Notebook on nanobody substitutions against a DUF882 domain-containing protein

The target was a DUF882 domain-containing protein from Bacteria; the sequence used may be a single domain of it. The binder was a nanobody of 120 residues. Every structure and every outcome here was computed, not measured: designs were judged on the modelled complex and how favorable its interface looked. Residues are numbered sequentially along each chain as shown, not by an antibody scheme.

Target sequence: MELFDAEKICRRNFLKICLFGGAAMALPVDALAKAVKKKTSREKILTLYNPNTGEYLKDIAFWKNGSYLTPEIKEINRFCRDFRNDEVTSIDKKLLDMLYDIHQKFPSKNSKIILVSAYRSPETNTFLRKTGHRVAKRSYHMEGKAFDVRIEGVSLANLRKVALRYGRGGVGYYPRSGFVHIDTGPVRSW

Starting design: QVKLQQSGGGLVQPGGSLRLSCAASESISNLVIMGWYRQAPGNQRELVATIFSDGSTKYADSVKGRFTISRDNAKNTVYLQMNNLEPGDTAVYYCNLLKLLSPGDWKRYWGQGTQVTVSS

Here is the predicted structure of the unmutated complex.
Amino acid sequence: MELFDAEKICRRNFLKICLFGGAAMALPVDALAKAVKKKTSREKILTLYNPNTGEYLKDIAFWKNGSYLTPEIKEINRFCRDFRNDEVTSIDKKLLDMLYDIHQKFPSKNSKIILVSAYRSPETNTFLRKTGHRVAKRSYHMEGKAFDVRIEGVSLANLRKVALRYGRGGVGYYPRSGFVHIDTGPVRSW
Amino acid sequence: QVKLQQSGGGLVQPGGSLRLSCAASESISNLVIMGWYRQAPGNQRELVATIFSDGSTKYADSVKGRFTISRDNAKNTVYLQMNNLEPGDTAVYYCNLLKLLSPGDWKRYWGQGTQVTVSS
């Protein structure tokens, strides 16, 4: 058993010291185990709504105790599919972490995240470019590395501010369209 | 408002064929994506086939090679040719039109639904 700050110290001598000389007699083993267990018993949970499909993922845990959860990641990948042709891609796990970390900065940590746009297939991107809209030939949406989101009960201005402060990718502000763009590309904003 | 009028469907034996039609009340030449969805009892509605205004298509794996989506712009109509039908194809089939109104702003329209039943 290798616990607490003494994980390093106790790794060599912890069981012997803790058992031997009462070196940890002021620290009951049960209390230390609970502290370690509590500290490592973490989940990253999202509640997502997709207005383009009407689909809802409530309390989906995609990461637990240091590991990404493959079944839940697959479910999120399908949820984030291009709603126009059902094409699925692997969503960048760093993007999921980013969305989670940004969401946790707000008081309503379990509030619904409105996923306005996620994966954009090459077919959809080609279609959009043909419609006269100014659409980049390549986009982080096409790589599963971007989300357009809003958060229930959070103003777009505040969401933008927190995303900018997070500072781990691109942040785009689209108040007329009702969302903030985040991606795992270079740090930049617009 | 776009209206979608479906026709076709019915009861067929396994291995049989049906053709579904969906006529739109406006042009389908630009700014639209047409598709067919289906919903069996107790299941979510699922995409069967889609066709973009440039003619590119996408099929669900379960129907690839058996179903063909096509369009006739002059009649503002999309078709679903369903061959070698299986009992698992039994569902209500819905025509879908997805219209781009502005960047990031899509409007979805549904047909009334058409029952397809495959049973011996």

In the starting model, all three binding loops (CDR1, CDR2 and CDR3) touched the target. In CDR3, binder Leu98 and Trp106 lay against target Phe83 and Arg84, with Trp106 also reaching target Phe127 and Leu128. Leu100 rested on target Leu128, Pro103 on target His133, and the Arg108 side chain hydrogen-bonded to the backbone of target Phe83. In CDR2, Phe52 sat among target Asn85, Glu123, Thr124 and Phe127, Thr50 touched target Asn85, and two salt bridges ran from Asp54 to target Lys130 and from Lys58 to target Glu87. In CDR1, Leu31 met target Thr131 and Ile33 met target Arg84 and Phe127. Framework residue Leu47 leaned on target Asn85 and Asp86.

The first design combined Leu98Phe and Trp106Phe, both in CDR3. In silico, the pair should lower affinity for the target. Both phenylalanines kept the target neighbors of the residues they replaced: Phe83 and Arg84 for position 98, and those two plus Phe127 and Leu128 for position 106. What disappeared was the hydrogen bond from binder Arg108 to the backbone of target Phe83, which may have contributed. The two substitutions could not be separated, and the parent sequence was unchanged.

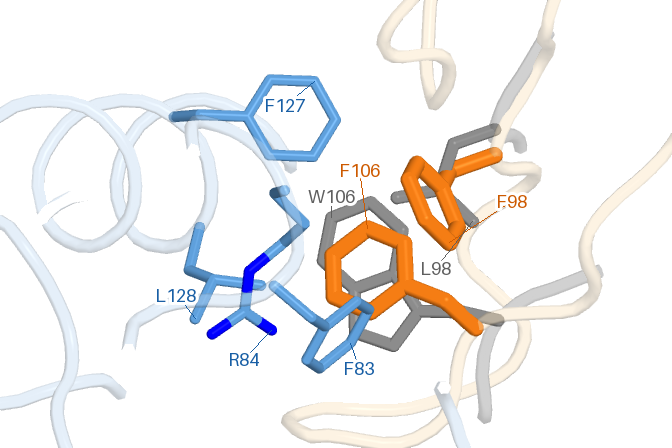
Close-up of Leu98Phe and Trp106Phe with target Phe83, Arg84, Phe127 and Leu128; old side chains are gray, new ones orange and target residues blue. In every panel, a dashed line is a polar contact in that particular model; the description keeps to bonds found in a majority of the models.

The next design carried Leu31Lys in CDR1 and Gly104Leu in CDR3. The predicted effect on target engagement was an improvement over the parent sequence. Lys31 still touched target Thr131, as Leu31 had. Gly104 had made no lasting contact, whereas Leu104 settled against target Phe179. A nonpolar side chain where there had been none probably helped, although the contribution of Lys31 was not isolated. Both substitutions were carried forward.

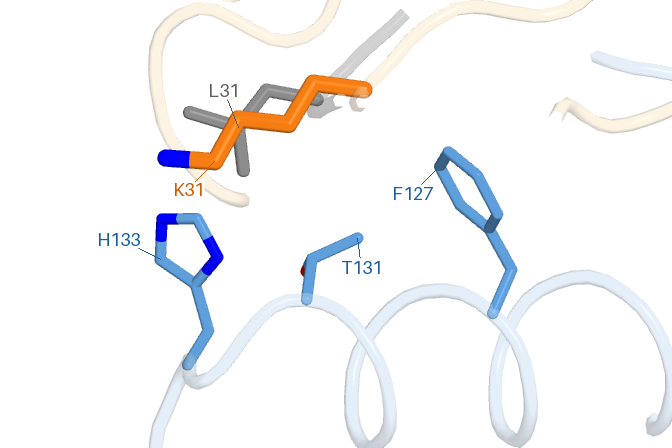
Close-up of Leu31Lys with target Phe127, Thr131 and His133.

Leu100Trp and Trp106Tyr, both in CDR3, were then tried together. It seems that this variant would bind the target far less strongly than the parent sequence. Leu100 had been in contact with target Phe127, Leu128, Thr131 and His133, and Trp106 with Phe83, Arg84, Phe127 and Leu128. Neither new side chain could be placed reliably, so the contacts do not explain the drop; the added bulk at position 100 may have been hard to accommodate. The parent sequence stayed as it was.

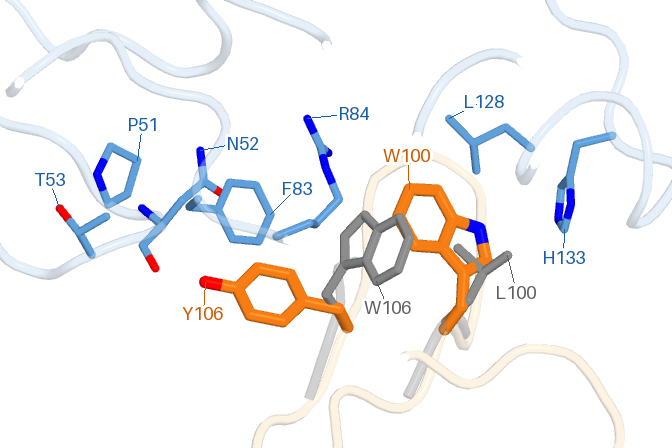
Close-up of Leu100Trp and Trp106Tyr, laid onto the earlier design's pose, with target Pro51, Asn52, Thr53, Phe83, Arg84, Leu128 and His133.

Phe52Tyr in CDR2 was paired with Leu101Val in CDR3. Engineered into the parent sequence, the pair was predicted to preserve binding at about the same level. Tyr52 held its place against target Glu123, Thr124 and Phe127 and added hydrogen bonds to Asn85 and Thr124. Leu101 had only grazed target His133, and Val101 made no lasting contact. The new polar contacts evidently brought no clear net gain here. Neither substitution was kept.

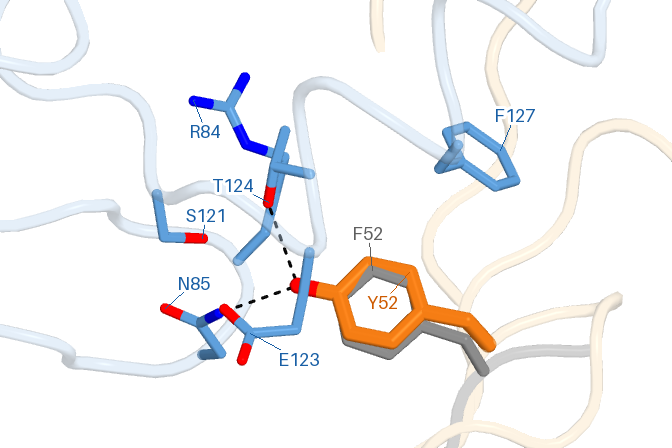
Close-up of Phe52Tyr with target Arg84, Asn85, Ser121, Glu123, Thr124 and Phe127.

Phe52Tyr came again, this time with Ser29Asn in CDR1. The model said the interface would remain about as strong as that of the parent sequence. Position 29 made no lasting contact before or after. Tyr52 hydrogen-bonded to target Asn85 and stayed against Glu123 and Phe127, but it no longer packed against Thr124, and binder Lys31 lost its contact with target Thr131. Those losses may have offset the new hydrogen bond. The parent sequence was retained.

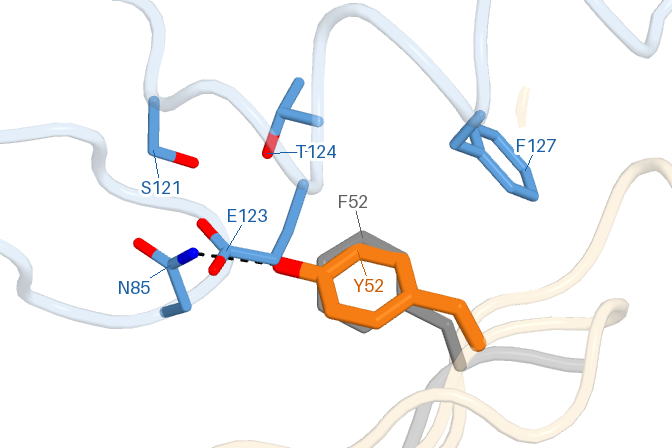
Close-up of Phe52Tyr with target Asn85, Ser121, Glu123, Thr124 and Phe127.

Asp105Met and Trp106Phe, neighbors in CDR3, formed the next design. In silico, the pair should raise affinity for the target. Asp105 had made no lasting contact; Met105 lay against target Pro51 and Asn52. Phe106 kept Phe83, Arg84 and Phe127 but gave up Leu128, while the binder backbone at 104 and 106 gained hydrogen bonds to target Asn52. Replacing a charged side chain with a nonpolar one beside Pro51 may have helped, though the pair was not separated. Both substitutions joined the parent sequence.

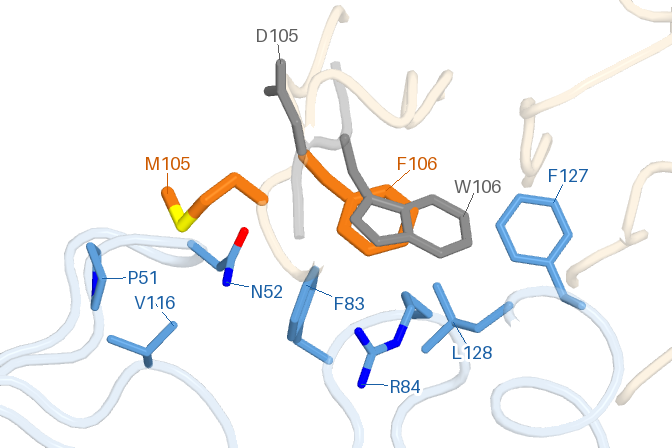
Close-up of Asp105Met and Trp106Phe with target Pro51, Asn52, Phe83, Arg84, Val116, Phe127 and Leu128.

Leu100Met and Met105Leu were tested together in CDR3. The predicted effect on target engagement was a reduction relative to the parent sequence. Leu100 had touched target Leu128 and Thr131; Met100 touched Thr131 and His133 instead. Met105 had rested on Pro51 and Asn52, but Leu105 only brushed Asn52. The thinner nonpolar contact at both positions may account for the result. The parent sequence did not change.

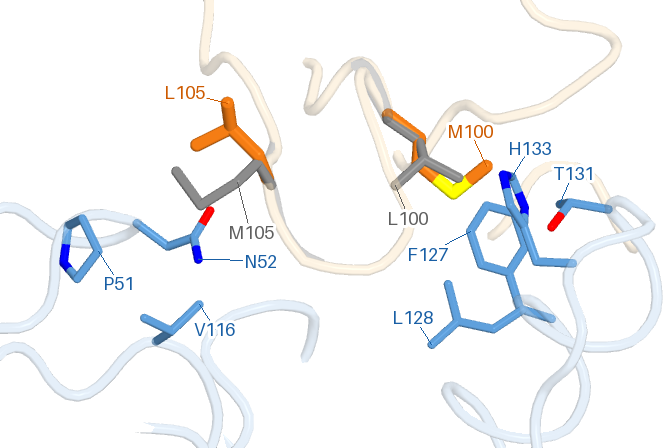
Close-up of Leu100Met and Met105Leu with target Pro51, Asn52, Val116, Phe127, Leu128, Thr131 and His133.

Ile28Leu in CDR1 was joined with Phe52Tyr in CDR2. It seems that this variant would bind the target more strongly than the parent sequence. Position 28 had no lasting contact in either form. Tyr52 stayed against target Glu123, Thr124 and Phe127 and added hydrogen bonds to Asn85 and Thr124, while the binder Thr50 side chain gained one to the backbone of target Arg84. These polar contacts may have helped, but the same tyrosine had brought no clear gain in two earlier pairings, so it cannot take the credit alone. Both substitutions were carried forward.

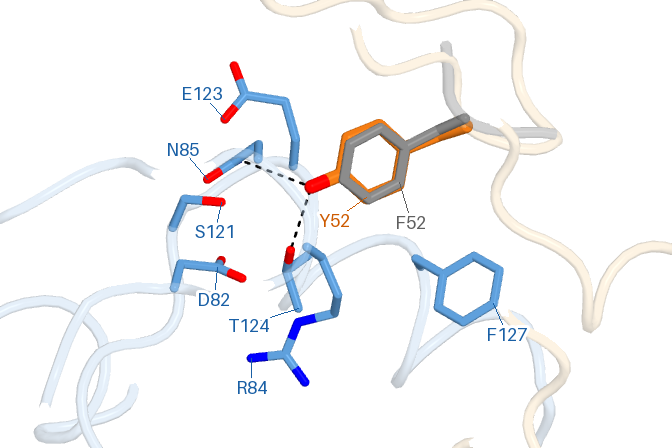
Close-up of Phe52Tyr with target Asp82, Arg84, Asn85, Ser121, Glu123, Thr124 and Phe127.

Asp54Asn in CDR2 was paired with Ser102Ala in CDR3. Engineered into the parent sequence, the pair was predicted to preserve binding at about the same level. Asp54 had formed a salt bridge with target Lys130; the uncharged Asn54 made only fleeting contact with Lys130 and Thr126. Position 102 grazed target His133 both before and after. The salt bridge may therefore have contributed little to the modelled interface. The parent sequence stood.

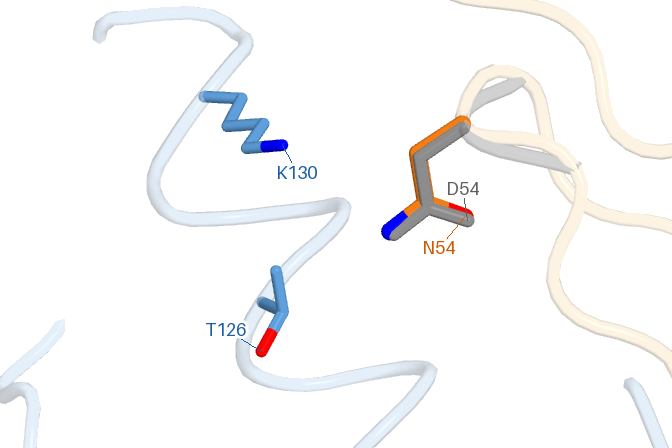
Close-up of Asp54Asn with target Thr126 and Lys130.

Lys31Leu in CDR1 and Leu100Val in CDR3 came next. The model said the pair would greatly weaken the interface with the target. Leu31 still met target Thr131, but Val100 kept only Phe127 and Leu128, losing Thr131 and His133. Nearby, Leu104 lost its backbone hydrogen bond to target Asn52 and its contact with Asp148, and Met105 lost Pro51. The smaller valine may have left the area underfilled, but the two substitutions were not separated. Neither was adopted.

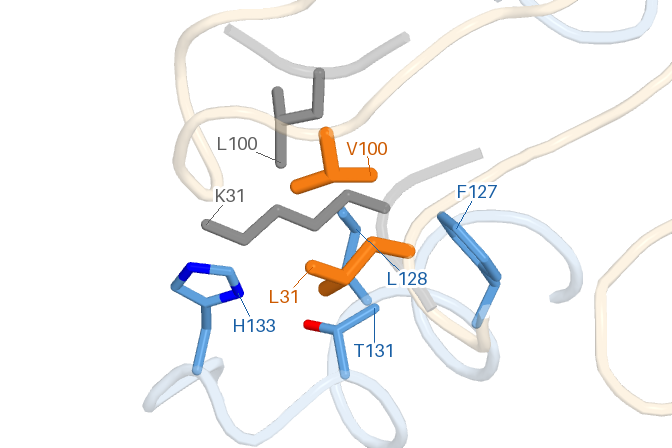
Close-up of Lys31Leu and Leu100Val with target Phe127, Leu128, Thr131 and His133.

Lys58His in CDR2 was combined with Leu104Phe in CDR3. In silico, the pair should not noticeably alter affinity for the target. Lys58 had formed salt bridges with target Glu87 and Glu123; His58 hydrogen-bonded to Glu87 and to the backbone of Asn85 but lost Glu123. Phe104 kept the backbone bond to target Asn52 and the contact with Phe179, exchanging Val116 and Asp148 for Arg120, Leu128 and Val135. Gains and losses may have balanced. The parent sequence was kept.

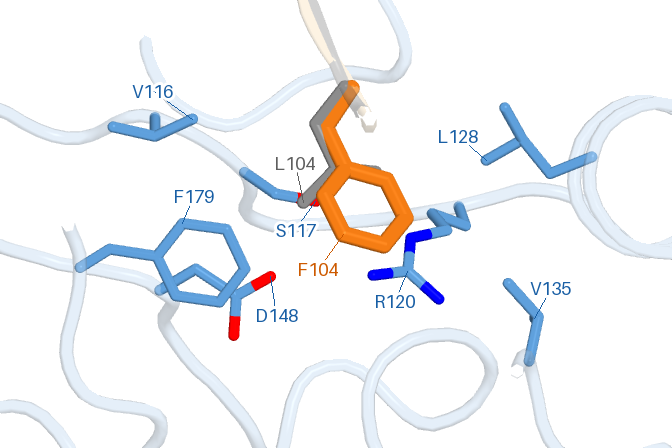
Close-up of Leu104Phe with target Val116, Ser117, Arg120, Leu128, Val135, Asp148 and Phe179.

Tyr52Phe in CDR2 was tried with Phe106Tyr in CDR3. The predicted effect on target engagement was a reduction relative to the parent sequence. Phe52 lost the hydrogen bonds to target Asn85 and Thr124 while still packing against both. Tyr106 gained a hydrogen bond to Arg84 but left Phe127, and binder Lys58 lost its salt bridge with target Glu123. The lost polar contacts may have outweighed the new one. Neither substitution was adopted.

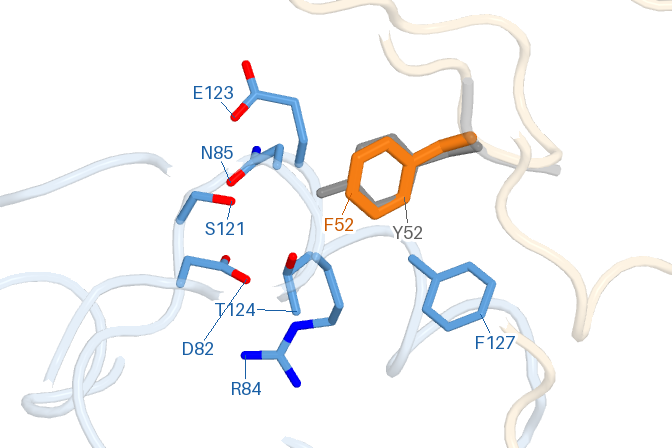
Close-up of Tyr52Phe with target Asp82, Arg84, Asn85, Ser121, Glu123, Thr124 and Phe127.

Tyr52Phe returned with Phe106Trp. It seems that this variant would bind the target far less strongly than the parent sequence. Phe52 again lost its hydrogen bonds to target Asn85 and Thr124. Trp106 regained Leu128, but the backbone bond to Asn52 vanished, as did the Thr50 bond to the Arg84 backbone and the Lys58 salt bridge with Glu123. This broad loss of polar contacts may explain the drop, without assigning it to either position. The parent sequence remained in place.

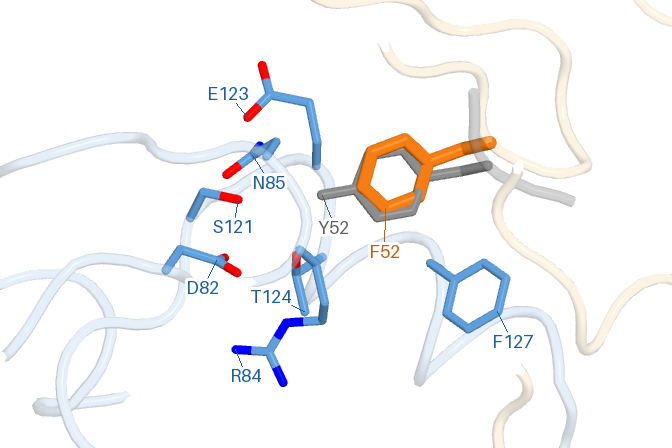
Close-up of Tyr52Phe with target Asp82, Arg84, Asn85, Ser121, Glu123, Thr124 and Phe127.

Thr50Asp in CDR2 was paired with Pro103Ala in CDR3. Engineered into the parent sequence, the pair was predicted to loosen binding to the target. Thr50 had hydrogen-bonded to the backbone of target Arg84 and rested on Asn85; Asp50 barely met either. Ala103 exchanged target His133 for Ser177, and Leu104 lost its backbone bond to Asn52 and its contacts with Val116 and Asp148. Losing the Thr50 contacts may have hurt, but the pair leaves this open. The parent sequence was unchanged.

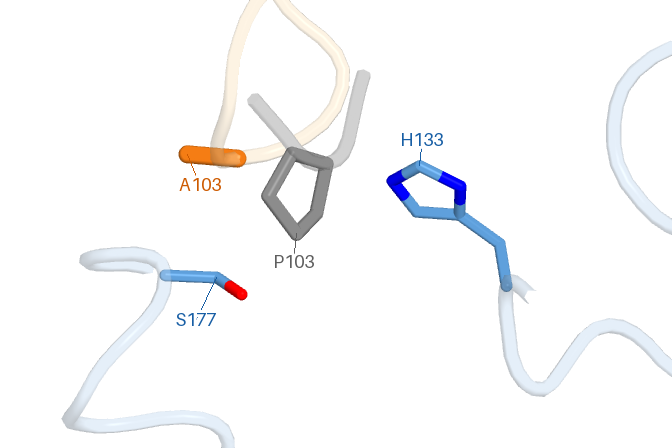
Close-up of Pro103Ala with target His133 and Ser177.

Ile33Val in CDR1 was joined with Pro103Gly in CDR3. The model said the interface with the target would stay about as strong. Val33 kept target Phe127 but lost Arg84. Pro103 had rested on His133, while Gly103 made only passing contacts; Leu104 moved onto His133 and left Val116 and Asp148. That new contact may have compensated in part. Neither substitution was adopted.

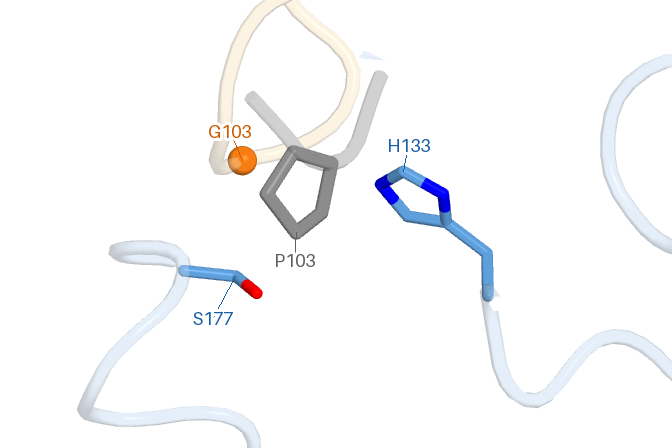
Close-up of Pro103Gly with target His133 and Ser177.

The best design overall was therefore the parent sequence carrying Ile28Leu, Leu31Lys, Phe52Tyr, Gly104Leu, Asp105Met and Trp106Phe. It was predicted to bind far better than the starting design, with a confidently modelled interface.

Final design: QVKLQQSGGGLVQPGGSLRLSCAASESLSNKVIMGWYRQAPGNQRELVATIYSDGSTKYADSVKGRFTISRDNAKNTVYLQMNNLEPGDTAVYYCNLLKLLSPLMFKRYWGQGTQVTVSS

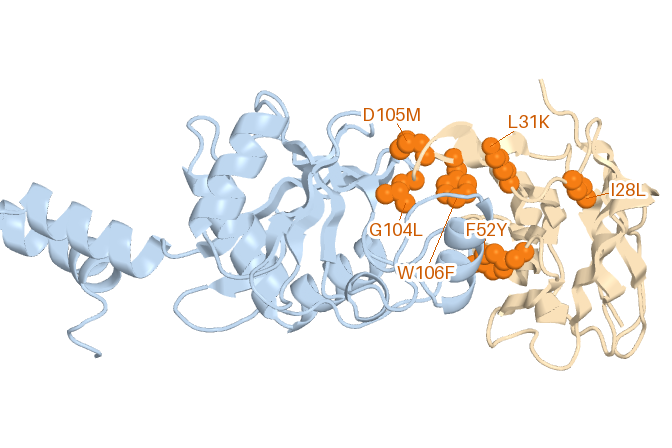
The whole final complex, with the target pale blue, the binder pale orange and the side chains that differ from the start shown as orange spheres.

Taken together, the predictions favored a binder whose CDR3 offers nonpolar side chains to this target. Position 100 appeared to want leucine, facing target Phe127, Leu128, Thr131 and His133: designs with tryptophan, methionine or valine there all fell, though each carried a second substitution. Leucine at 104, near target Phe179, and methionine at 105, on Pro51 and Asn52, appeared in improved designs, and phenylalanine at 104 looked tolerable. Phenylalanine at 106 suited the final setting, against Phe83, Arg84 and Phe127; returning to tryptophan or adding tyrosine's hydroxyl came with losses, always alongside another change.

In CDR2, the predictions favored an aromatic ring at 52 that can also hydrogen-bond to target Asn85 and Thr124, though tyrosine's benefit varied with its partners. A small hydroxyl side chain at 50 looked preferable to an acid, and position 58 seemed to need a partner for target Glu87, with lysine or histidine both serving. The charge at 54 looked dispensable. The main things to avoid were changes of size at position 100 and substitutions that cost the polar contacts around target Asn52, Arg84 and Asn85. Because every design changed two positions, these remain modelled tendencies, not isolated effects.